# Substitutions in a nanobody against tRNA pseudouridine synthase B

The starting design is a nanobody (VHH) modelled against tRNA pseudouridine synthase B from the Bacteroidota/Chlorobiota group, where it sits across two helices and the neighboring loops. All structures and outcomes here are computed, and none is measured.

Target sequence: MTLAKGKPFKPDWNGKGEILLVDKPEEWTSFDVVKKVRSLFRIGKIGHAGTLDPKATGLLILCTGPRTKSVTRFMELEKVYLGTMELGISTASFDMETPILARRSIEGVSEELLRSVMARFTGKQLQVPPMYSAAKFGGKPLYKFARRGRTVERATKEISVDLFDLVAFDPPRVQFAVRCSKGTYIRSLVHDVGTELGCGAVLTALRRTRIGSYDVRDAWTVDELITLKGRPAAA

Starting nanobody: QLQLVESGGGLVQAGGSLRLSCTASGSTDRMGWFRQGPGKEREFVAVIFWYTGATYYVDSVKGRFTISRDNAKNTLYLQMNSLKSEDTAVYYCAAAAYEGGPSQVYWGKGTRVTVSS

Numbering runs sequentially along each chain, without an antibody scheme.

Binder Ser103 makes backbone hydrogen bonds with target Thr122 and Lys124. Further along that loop, target Leu126 is surrounded by binder Phe34, Ala94, Val105 and Trp107. On one helix, target Arg120 meets binder Asp29 and Tyr98, while target Phe121 meets binder Arg30. Binder Phe49, Tyr51, Thr52 and Tyr56 cover the other helix, from His191 to Glu196.

Each mutant is compared with the working design, the best one up to that point.

## F49H

F49H ranks worse than the starting design. Binder Phe49 lies against target Asp192, Thr195 and Glu196, whereas the histidine mutant cannot be placed reliably. A more polar ring may be costlier to shield from water here, though no new contacts are available to confirm this.

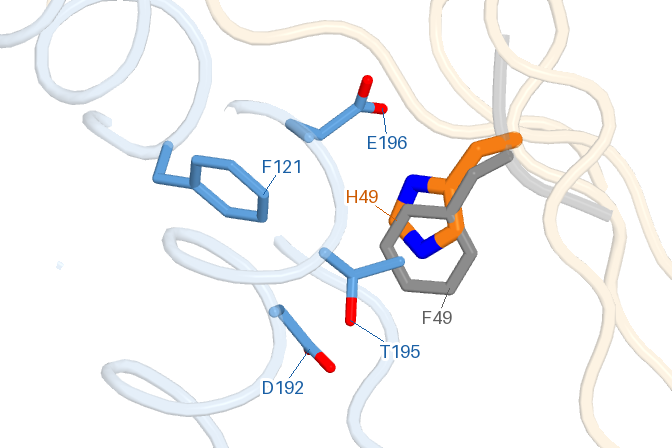
F49H laid onto the earlier pose, with the old side chain gray, the new one orange, and target Phe121, Asp192, Thr195 and Glu196 blue. Here and below, any dashes link polar atoms that lie close in one sampled model; only those that persist from model to model count as bonds in the text.

## F49L

F49L comes out about level in the prediction, so Phe49 stays. Leucine keeps hydrophobic bulk without the ring, which suggests that aromaticity is dispensable. The pose is uncertain, however, so leucine may or may not reach the same helix residues.

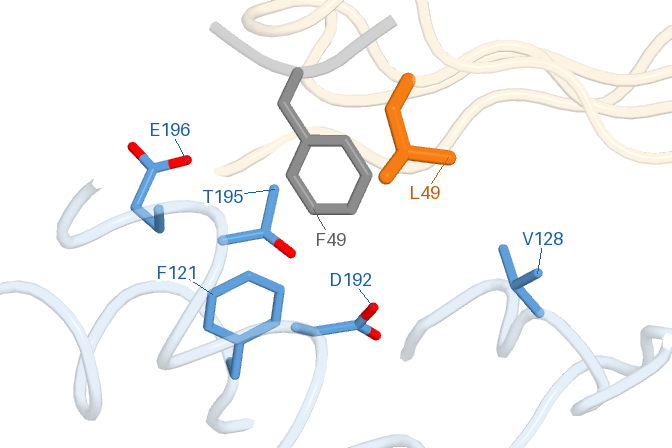
F49L beside target Phe121, Val128, Asp192, Thr195 and Glu196.

## Y98F

The calculation disfavors Y98F. Binder Tyr98 rests on target Ala119 and Arg120, and the mutant has no dependable pose. Only a hydroxyl is removed, and it has no modelled hydrogen bond to the target, so the contacts do not explain the result.

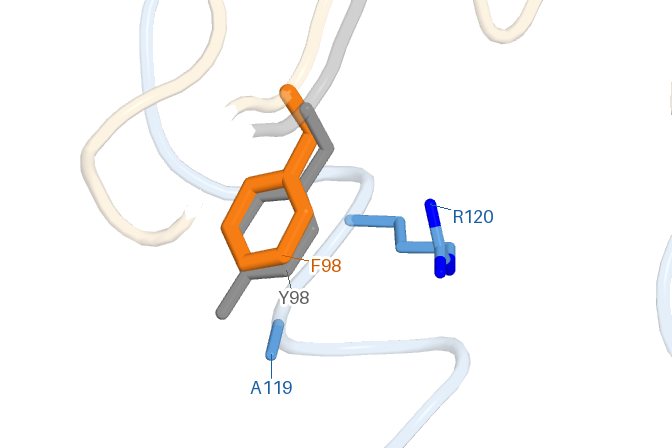
Y98F next to target Ala119 and Arg120.

## V105S

V105S comes out behind in the prediction. Binder Val105 fits against target Lys124, Gln125, Leu126 and Glu158, and with serine the placement becomes uncertain. A small polar side chain probably makes a poor replacement in the nonpolar cluster around Leu126.

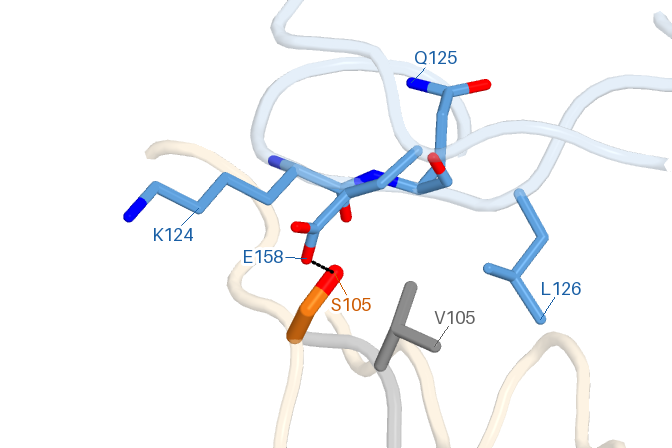
V105S among target Lys124, Gln125, Leu126 and Glu158.

## D29T

With D29T, the nanobody ranks worse. Binder Asp29 forms a salt bridge with target Arg120, which neutral threonine cannot reproduce. Losing that charge pair is the likely cause, although the mutant's pose is too uncertain to inspect.

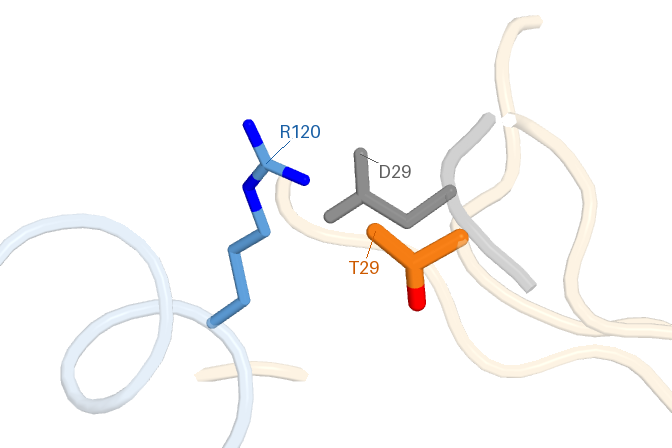
D29T near target Arg120.

## P102A

P102A ranks better and becomes the working design. Both proline and alanine only graze target Thr122 and Gly123. Elsewhere, binder Tyr56 loses its hydrogen bond and packing with target Thr195, and binder Trp107 loses its hydrogen bond to target Glu158.

These contacts do not account for the gain. One possibility is that removing proline's ring relaxes the backbone beside binder Ser103, which pairs with the target loop.

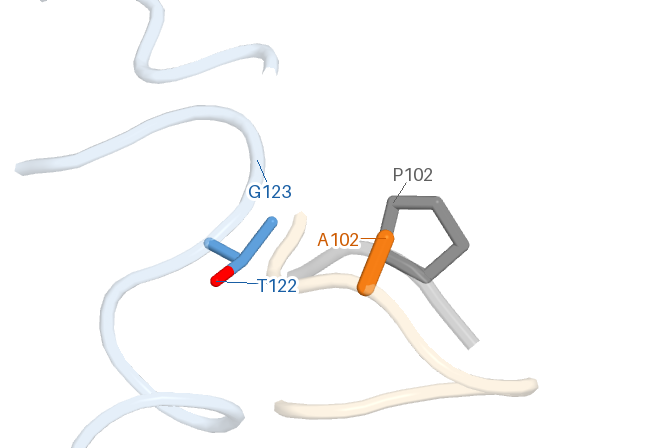
P102A beside target Thr122 and Gly123.

## Y98A

Y98A is disfavored by the calculation, so the working design keeps its tyrosine. Alanine removes the ring that lies against target Ala119 and Arg120, and no reliable pose emerges. A methyl group is presumably too short to cover that surface.

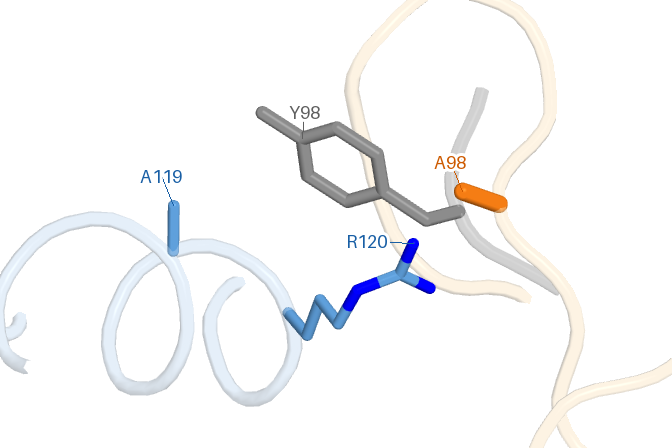
Y98A with target Ala119 and Arg120.

## Y51R

Y51R comes out far ahead in the prediction and is carried forward, giving Y51R+P102A. Binder Tyr51 simply leans on target Glu196 in the preceding design. Arginine forms both a salt bridge with that glutamate and a hydrogen bond to its backbone. Binder Tyr56 also recovers its hydrogen bond and packing with target Thr195.

A long, positive side chain with several hydrogen bond donors suits an acidic helix surface, which plausibly explains the large gain.

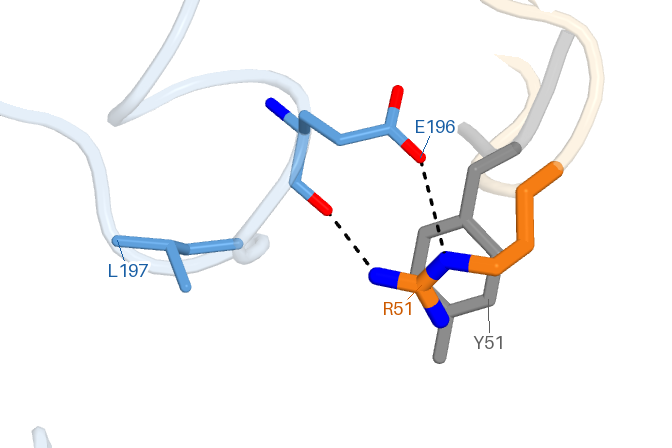
Y51R beside target Glu196 and Leu197.

## A102R

The calculation favors A102R, and Arg102 joins Arg51 in the working design. Where alanine only brushes target Thr122 and Gly123, arginine lies against Gly123 and reaches target Asp162 to form a salt bridge. Its length and charge appear to give a lightly used position a partner on the nearby strand.

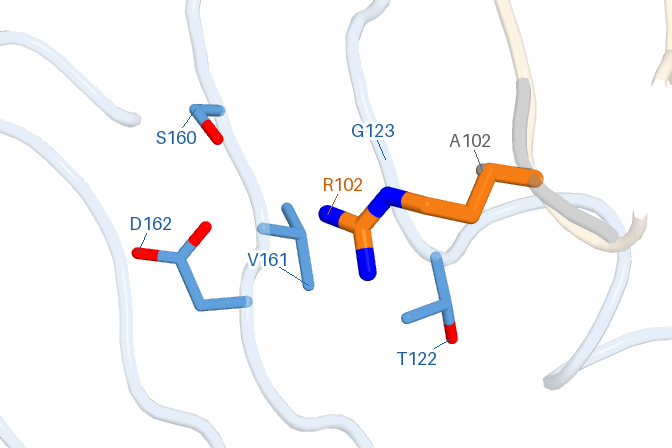
A102R with target Thr122, Gly123, Ser160, Val161 and Asp162.

## S103E

S103E ranks far worse. Binder Ser103 sits against target Gly123, pairs backbone to backbone with Thr122 and Lys124, and also hydrogen bonds through its side chain to the Lys124 backbone. The glutamate mutant has no trustworthy placement.

Glutamate has the same backbone groups, but two closely paired chains leave little room for a larger, charged side chain. It probably disrupts the pairing as well as removing the serine hydroxyl.

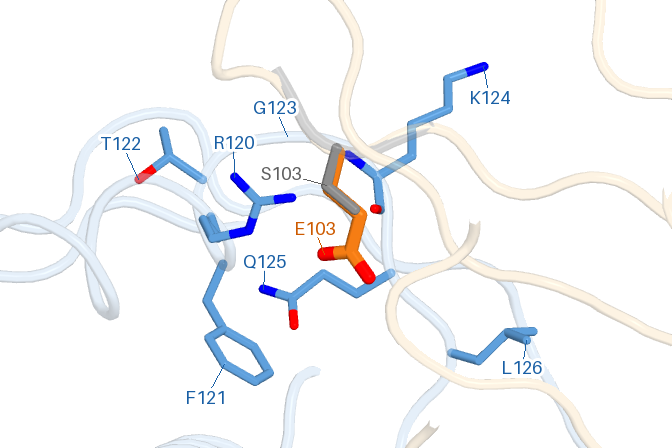
S103E laid onto the earlier pose, along target residues Arg120 to Leu126.

## Y98E

In the prediction, Y98E comes out behind. Binder Tyr98 rests on target Arg120 in the working design, while glutamate makes no lasting contact with the target. A nearby opposite charge does not guarantee a salt bridge. Arg120 already pairs with binder Asp29 and may be better served by a ring at position 98.

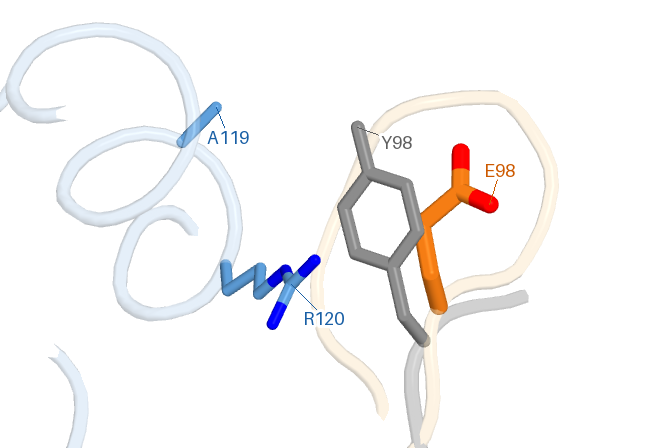
Y98E near target Ala119 and Arg120.

## F49V

F49V ranks about the same and is not carried forward. Binder Phe49 contacts target Asp192 and Thr195, whereas valine holds no consistent contact, and the nanobody shifts.

Binder Arg30 leaves target Phe121, gaining a salt bridge with Asp192 and a hydrogen bond to the Leu126 backbone, and binder Phe44 meets target Ala155. Meanwhile, binder Arg51 loses its hydrogen bond to the target Glu196 backbone, and binder Tyr56 no longer lies against target His191. These changes may roughly cancel, so a similar ranking can conceal a different interface.

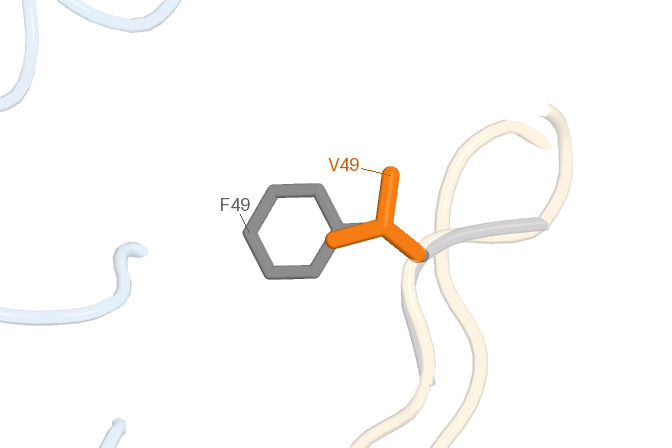
F49V with the old binder laid onto the new pose, where no target residue is close enough to be drawn.

## R102H

R102H is disfavored by the calculation. Histidine only skims target Thr122, giving up arginine's packing on target Gly123 and its salt bridge with Asp162. Because histidine is shorter and mostly neutral, this supports the inference that reach and positive charge matter here.

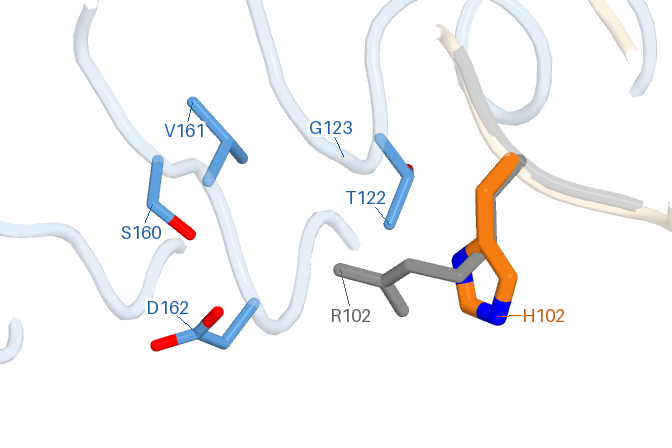
R102H beside target Thr122, Gly123, Ser160, Val161 and Asp162.

## Y98F with Arg51 and Arg102 present

On this background, Y98F comes out about level, and tyrosine is retained. Phenylalanine lies against target Ala119 and Arg120, preserving the Arg120 contact that tyrosine makes. The same substitution ranks worse on the starting design, so its effect depends on context. Perhaps the added salt bridges help the interface tolerate a small change.

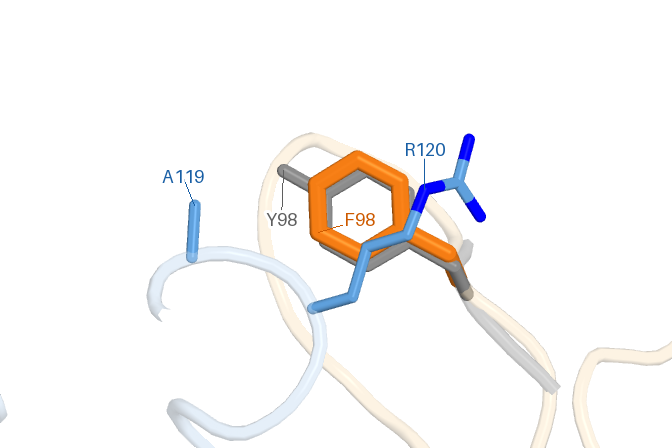
Y98F alongside target Ala119 and Arg120.

## The final design: Y51R+P102R

The best design overall carries Y51R+P102R and ranks far better than the start. Its interface is predicted with moderate confidence.

Final nanobody: QLQLVESGGGLVQAGGSLRLSCTASGSTDRMGWFRQGPGKEREFVAVIFWRTGATYYVDSVKGRFTISRDNAKNTLYLQMNSLKSEDTAVYYCAAAAYEGGRSQVYWGKGTRVTVSS

The model retains the Ser103 pairing and the cluster around target Leu126, and binder Trp107 again hydrogen bonds to target Glu158. Binder Arg42 also pairs its backbone with that of target Thr156, while binder Glu43 and Phe44 touch target Arg154 and Pro129, respectively.

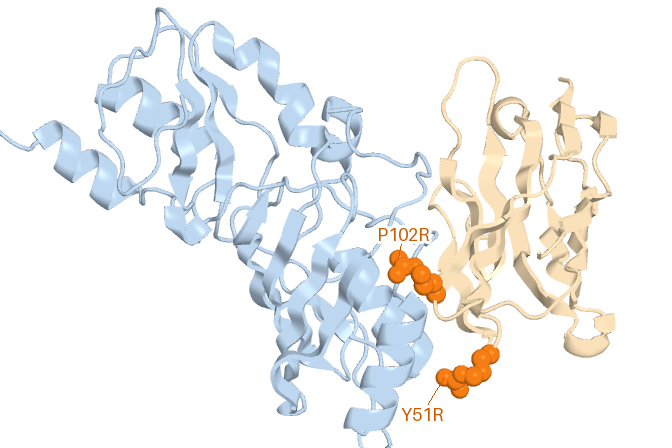
The whole final complex, with the target pale blue, the binder pale orange and the side chains changed by Y51R+P102R as orange spheres.

## What this target wants from a binder

The predictions favor complementary charges: arginine at binder position 51 for target Glu196, arginine at 102 for target Asp162, and aspartate at 29 for target Arg120. Along the target loop, they favor a small serine at 103 for close backbone pairing and a nonpolar valine at 105 beside Leu126. Binder Phe34, Ala94 and Trp107 complete that cluster and Tyr56 meets the target helix, but no substitution tests these residues.

Binder position 98 does best with an aromatic ring, and tyrosine is the safer choice across backgrounds. Position 49 is more permissive, with leucine and valine each ranking about level with phenylalanine, although the pose may change.

Above all, the calculations argue against glutamate at 103. They also disfavor serine at 105, threonine at 29, alanine or glutamate at 98, and histidine in place of Phe49 or Arg102.